# Nanobody substitutions against a Bacteroidales ACT domain-containing protein

The target was an ACT domain-containing protein from Bacteroidales, possibly one domain of it: MDKDILFPRSTDASSLMVACRPQDYSASVIARAVEDCGAHVINLNVLASHTSHGDVQVALRIDRRNPVPAARSLRRFGYEVVEIDAPEADDPYAEQARSRANELLRYLEI

The starting binder was a nanobody, numbered sequentially along its chain: EVQLVESGGGVVQPGGSLRLSCVASRIAFGIYLVAWYRQTPGNQRDWLATIRVYGPPIYADSVKGRFTVSRDNAKNTVYLQMNSLRPEDTALYYCRDLNHDYWGQGTLVTVSS

None of these binders was made or tested, and all structures and binding effects are predictions.

## CDR2 and CDR3 around target Gly78, Arg32 and Arg21

The first variant put threonine in place of Ile58, in the binder's CDR2, and computed binding went down sharply. Isoleucine had only grazed target Arg75, Gly78 and Ile110, yet the smaller, more polar threonine left the nanobody without a reliable placement. Such light contacts did not explain the loss, and the starting design remained the incumbent, the best so far.

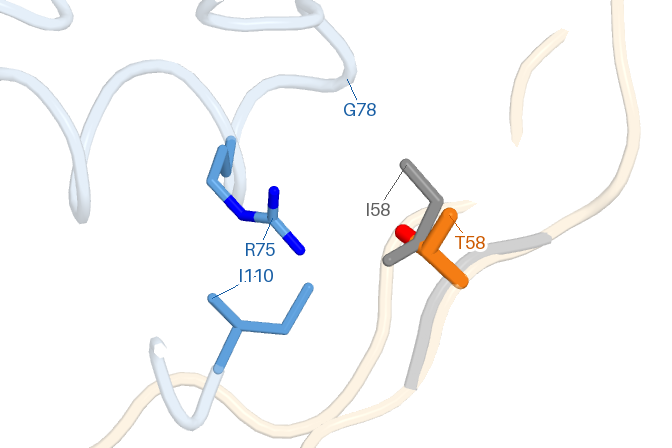
Threonine (orange) in place of Ile58 (gray), laid onto the earlier pose, with target Arg75, Gly78 and Ile110 in blue. Here and below, any dashes link polar atoms that lie close in one sampled model; only those that persist from model to model count as bonds in the text.

Next came arginine in place of Ile58, phenylalanine in place of Tyr59 and, in CDR3, serine in place of Asn99. Computed binding fell steeply. Tyr59 had brushed target Ile110, and Asn99 had made a backbone hydrogen bond to target Arg32, but the variant could not be positioned with confidence. A positive charge near target Arg75 may have been unfavorable, though no substitution could be blamed individually.

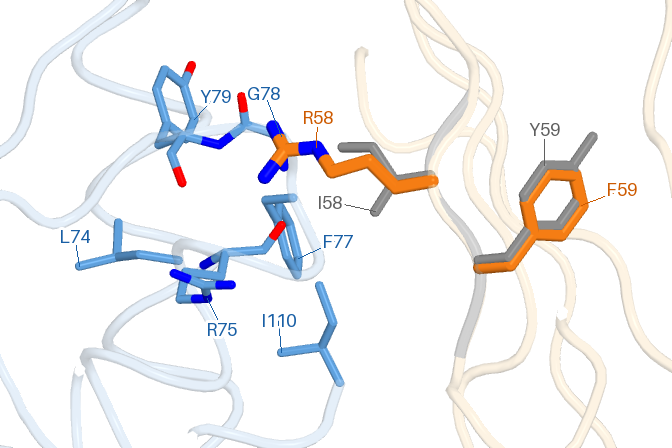
Arginine at 58 and phenylalanine at 59, laid onto the earlier pose near target Arg75, Gly78 and Ile110.

With threonine alone in place of Asn99, computed binding went up, and this variant became the incumbent. The backbone hydrogen bond to target Arg32 persisted, while the binder's framework Asp61 stopped packing against target Glu109. Easing that encounter between negative charges may have helped, as might the way a branched threonine restrains a loop.

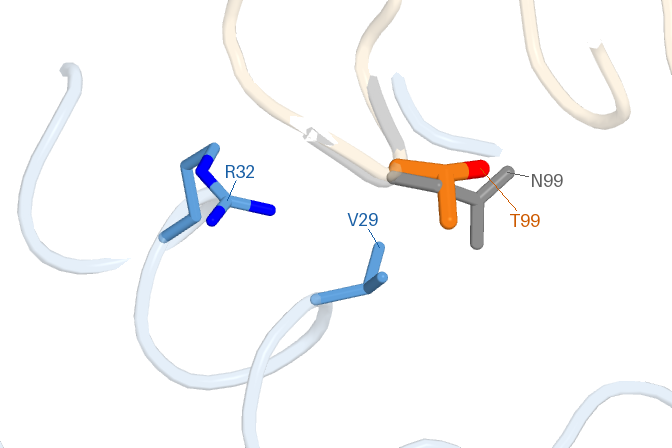
Threonine in place of Asn99, beside target Val29 and Arg32.

Serine in place of Tyr54, in CDR2, raised computed binding again and was carried forward. In the incumbent, the tyrosine had merely skimmed target Arg21, whereas serine hydrogen-bonded to it. A short polar side chain apparently suited this loop residue better than a large ring, even though binder Arg52 lost its packing on target Gly78.

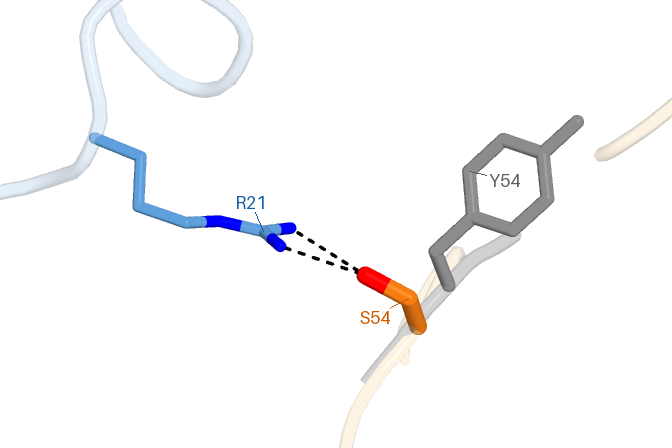
Serine in place of Tyr54, with target Arg21.

## The contacts around target Arg32 and Phe77

Three CDR3 substitutions came together: valine in place of Arg96, tryptophan in place of Leu98 and glutamine in place of Asp101. Computed binding dropped heavily, and no dependable pose emerged. Arg96 had formed a salt bridge with target Asp36, Asp101 another with target Arg32, and Leu98 had packed on target Phe77. Removing both charges while enlarging the leucine plausibly disrupted this patch, but the effects could not be separated.

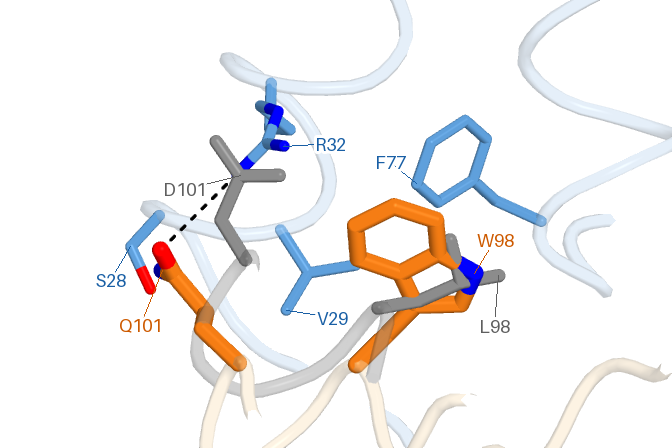
Tryptophan at 98 and glutamine at 101, with target Val29, Arg32 and Phe77.

Threonine in place of Ile58 returned, now alongside Thr99 and Ser54, and computed binding went far down. This time there was a pose to examine, with threonine lightly touching target Arg75 and Arg76 but no longer Gly78 or Ile110. Binder Asp61 also lost its backbone-to-backbone hydrogen bond with Ile110, suggesting that in this setting isoleucine helped seat the target's C-terminal end.

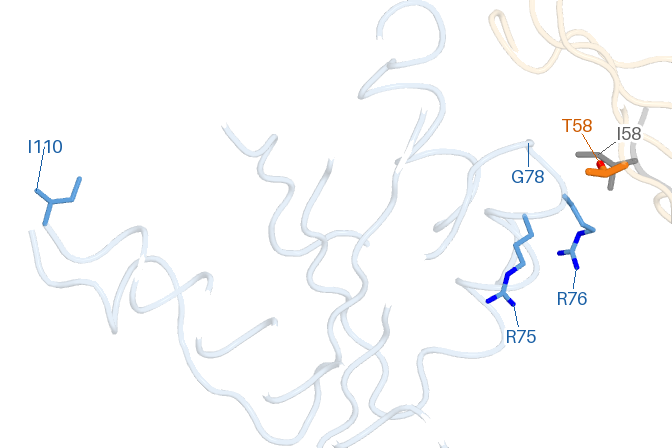
Threonine in place of Ile58, near target Arg75, Arg76, Gly78 and Ile110.

Tyrosine in place of Leu98 brought a large fall in computed binding. Like leucine, it packed on target Phe77 and made a backbone hydrogen bond to target Arg32. Binder Arg52 and Ile58 even gained packing on target Gly78 and Arg76, respectively. The contacts did not account for the result, although the ring may have fitted less well than leucine.

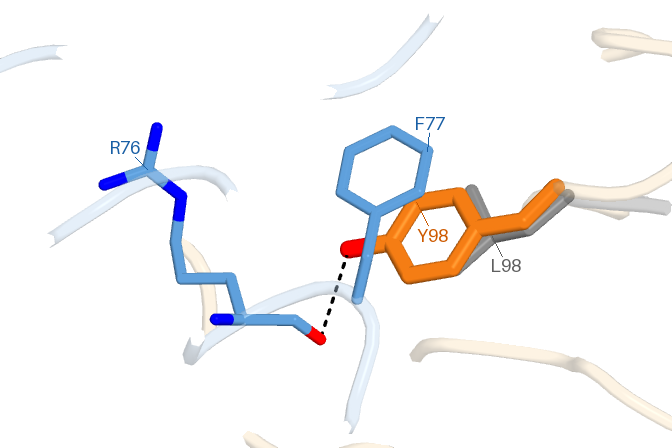
Tyrosine in place of Leu98, beside target Arg76 and Phe77.

Another variant combined leucine in place of Arg52 and threonine in place of Ile58, both in CDR2, with glycine in place of His100 in CDR3. Computed binding went down greatly, with no trustworthy pose. All three original residues had been peripheral, with Arg52 grazing target Gly78 and His100 grazing target Arg32. Glycine could have loosened CDR3, but Thr58 had already been costly alone.

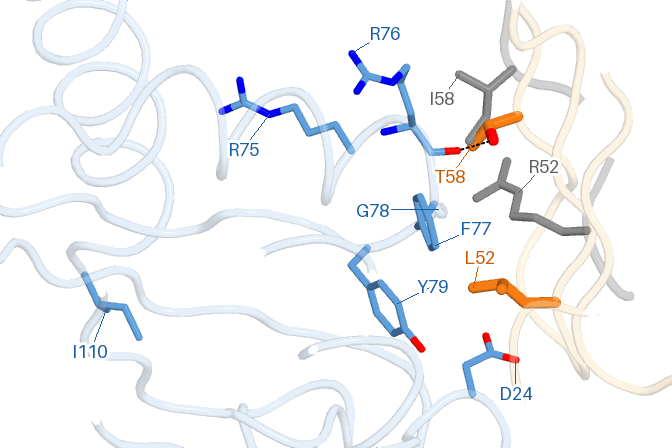
Leucine at 52 and threonine at 58, with target Asp24, Arg75, Gly78 and Ile110.

When phenylalanine went in place of Thr99, computed binding fell sharply. The backbone hydrogen bond to target Arg32 survived, the ring added packing on target Val29, and binder Arg52 gained a salt bridge with target Asp24. However, binder Asp61 lost its bond to target Ile110. The bulky ring may have shifted the nanobody, gaining local contacts at the expense of a distant one.

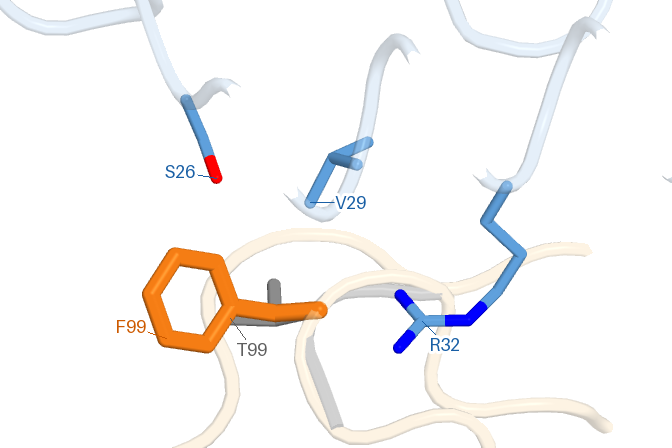
Phenylalanine in place of Thr99, with target Ser26, Val29 and Arg32.

## CDR2 along target residues 75 to 78

Leucine alone in place of Arg52 left computed binding essentially level, and the incumbent stayed. Arginine had just reached target Gly78, and leucine made similarly faint contact with Phe77 and Gly78. The positive charge therefore seemed dispensable here.

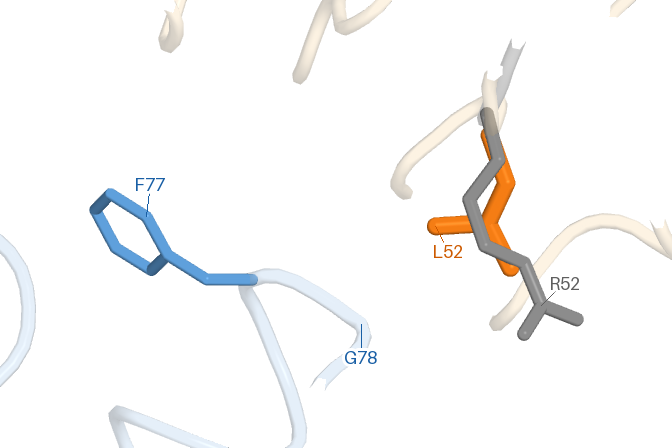
Leucine in place of Arg52, near target Phe77 and Gly78.

Tyrosine in place of Thr50, asparagine in place of Arg52 and glutamine in place of Ile58, all in CDR2, sent computed binding far down. Thr50 had hydrogen-bonded to the backbone of target Arg76, while the other two made only glancing contacts. The variant found no convincing placement. A long tyrosine would struggle to reproduce threonine's close-range bond, though its part was not isolated.

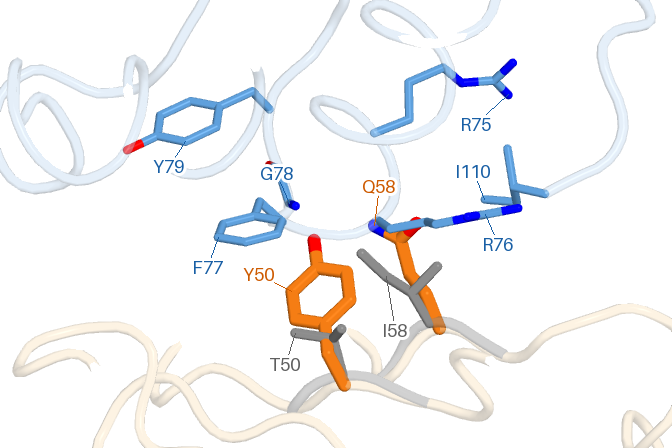
Tyrosine at 50 and glutamine at 58, laid onto the earlier pose beside target Arg75, Arg76, Phe77 and Gly78.

## CDR3 and the framework contacts with target Ile110

With leucine in place of His100, computed binding went down steeply. Both residues made only marginal contact with target Arg32, and the differences lay elsewhere. Binder Arg52 gained a salt bridge with target Asp24, but framework Trp47 and Asp61 both lost their hold on target Ile110. Histidine may have supported a loop shape that oriented the whole nanobody.

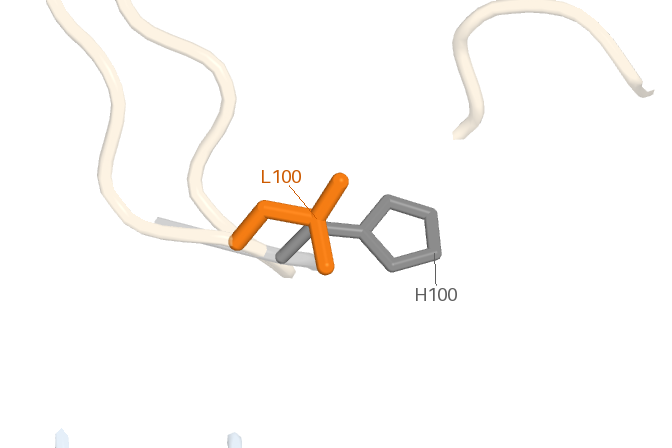
Leucine in place of His100, with no target residue close enough to be drawn.

Glutamate in place of Asp101 also lowered computed binding greatly. It kept aspartate's packing and salt bridge with target Arg32, but its extra methylene brought the negative charge close to target Asp36. Binder Trp47 and Asp61 again lost their contacts with target Ile110. Repulsion from Asp36 was a plausible cause, suggesting that length mattered as well as charge.

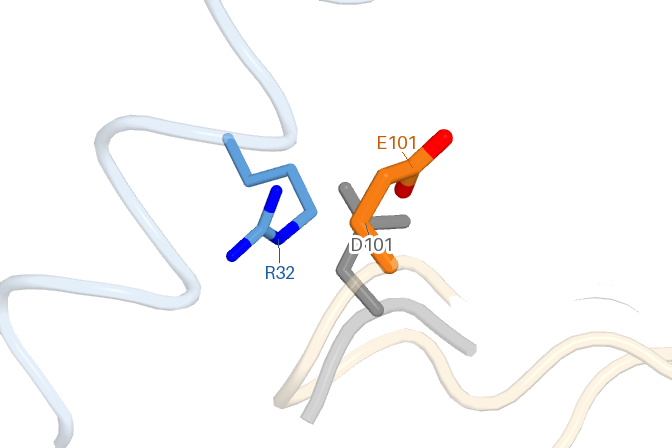
Glutamate in place of Asp101, with target Arg32.

A large drop in computed binding followed asparagine in place of Leu98. Leucine had packed on target Phe77 and bonded through its backbone to target Arg32, whereas this variant had no reliable pose. Although similar in size, a polar amide was probably a poor partner for the phenylalanine ring.

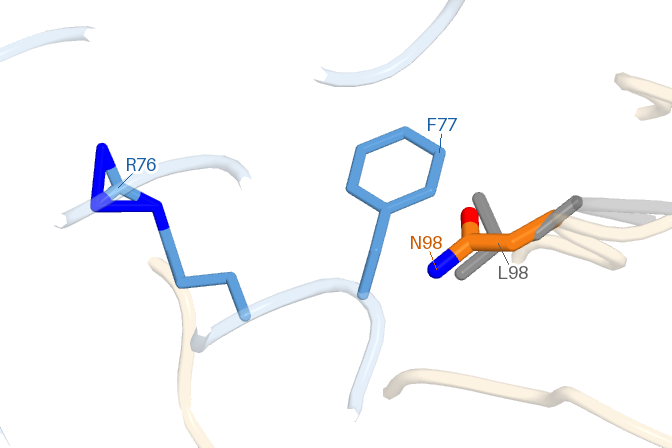
Asparagine in place of Leu98, near target Arg76 and Phe77.

## The CDR loops around target Gly78, Asp24 and Val29

Valine in place of Ile58 took computed binding far down. Of isoleucine's light contacts with target Arg75, Gly78 and Ile110, only the first remained. Binder Arg52 regained packing on Gly78, but Asp61 lost its backbone bond to Ile110. Because valine is also hydrophobic, reach seemed to matter with these neighboring residues.

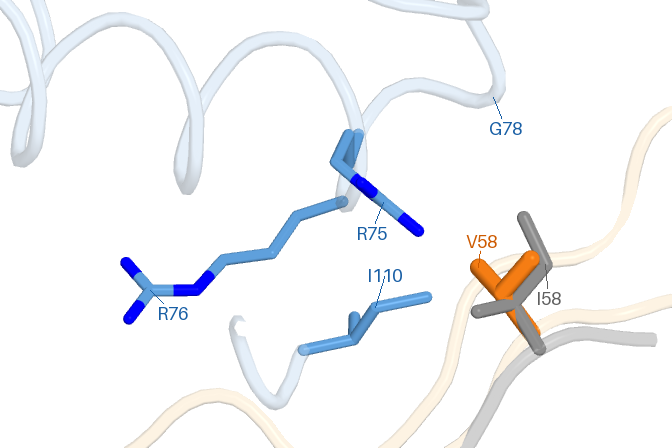
Valine in place of Ile58, near target Arg75, Arg76, Gly78 and Ile110.

Methionine in place of Leu33, in CDR1, was combined with leucine in place of Arg52 and threonine in place of Ile58. Computed binding went up, and all three entered the incumbent. Leu33 had only brushed target Val29 and Phe77, but the longer, flexible methionine packed on Asp24 and Val29. Leu52 now packed on target Asp24, Gly78 and Tyr79, while Thr58 stayed peripheral.

Nearby, binder Thr50 gained packing on target Phe77, and binder Val53 packed on target Gln23 and made a backbone hydrogen bond to Asp24, although Ser54 lost its bond to target Arg21. Leu52 alone had been neutral and Thr58 alone unfavorable, so this broader contact surface may have compensated for the shorter residue at 58. Met33 was never tried alone, and the credit belonged to the combination.

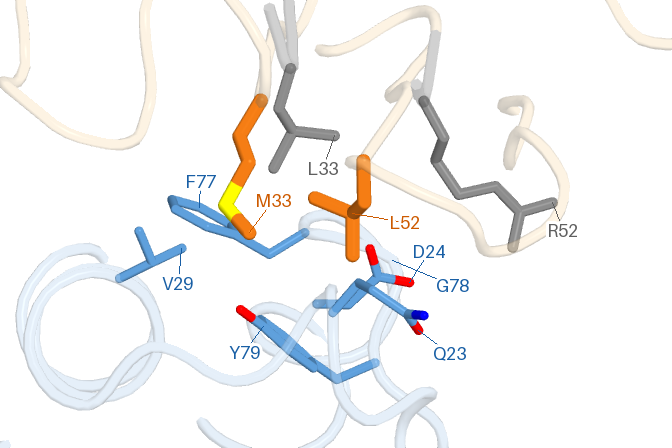
Leucine at 52 and methionine at 33, with target Asp24, Val29, Gly78 and Tyr79.

Isoleucine in place of Ala28 and leucine in place of Ile31, both in CDR1, came with serine in place of Pro56 in CDR2. Computed binding fell heavily. None of these positions held steady contact with the target before or after. Binder Ser54 gained a hydrogen bond to target Asp24, but Trp47, Leu52 and Val53 lost packing on target Ile110, Tyr79 and Gln23, respectively. The effect was presumably indirect, through loop shape.

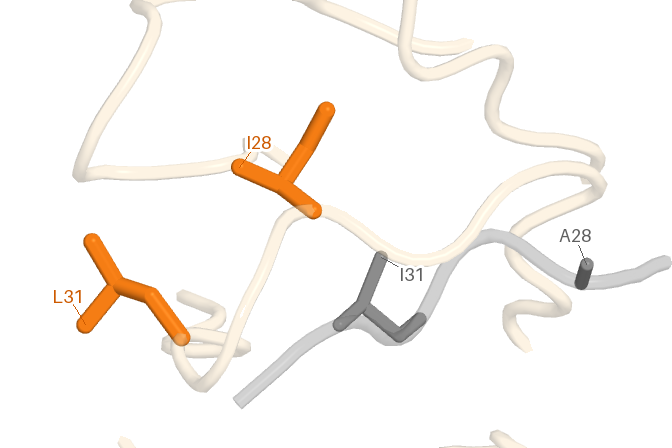
Isoleucine at 28 and leucine at 31, with the old binder laid onto the new pose and no target residue close enough to be drawn.

Isoleucine in place of Leu98 lowered computed binding, though less severely. It preserved the packing on target Phe77 and the backbone bond to target Arg32, and added packing on target Val29. Binder Met33, however, lost its packing on target Asp24. Branching closer to the backbone may have disturbed the neighboring fit, and leucine was retained.

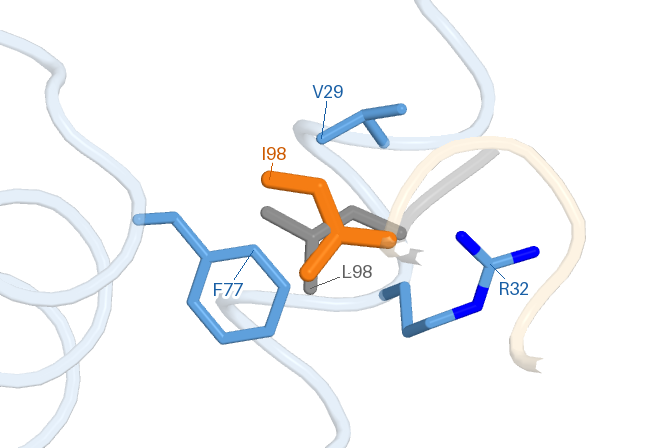
Isoleucine in place of Leu98, with target Val29, Arg32 and Phe77.

## The interface as a whole

The best design carried Met33, Leu52, Ser54, Thr58 and Thr99. Its computed binding was far above that of the start, and its interface was predicted with confidence.

Its sequence was: EVQLVESGGGVVQPGGSLRLSCVASRIAFGIYMVAWYRQTPGNQRDWLATILVSGPPTYADSVKGRFTVSRDNAKNTVYLQMNSLRPEDTALYYCRDLTHDYWGQGTLVTVSS

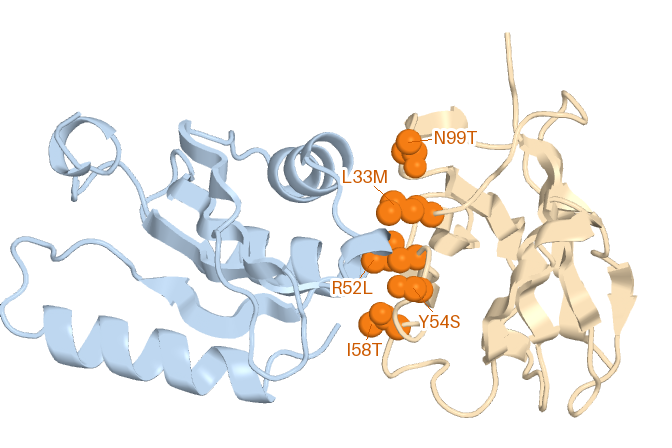
The whole final complex, with the target pale blue, the binder pale orange and the side chains that differ from the start as orange spheres.

At target Arg32 and Asp36, the predictions favored complementary charges from binder Asp101 and Arg96, with backbone bonds to Arg32 from Leu98 and a compact Thr99. Against target Phe77 they favored leucine at 98 over aromatic, polar or differently branched replacements.

Around target Gln23, Asp24, Val29 and Tyr79, the favored design used nonpolar packing from Met33, Leu52 and Val53. A small serine suited position 54, and residues 53 to 55 made backbone bonds to Asp24. Binder Thr50 and Trp47 bonded to the backbone of target Arg76, while Trp47 and Asp61 held target Ile110.

The predictions argued against a bulky ring at 99, leucine at 100, a longer acid at 101, and shortening Ile58 without the accompanying substitutions at 33 and 52. Every variant seen to lose the backbone bond between binder Asp61 and target Ile110 had much lower computed binding, even when it gained contacts elsewhere.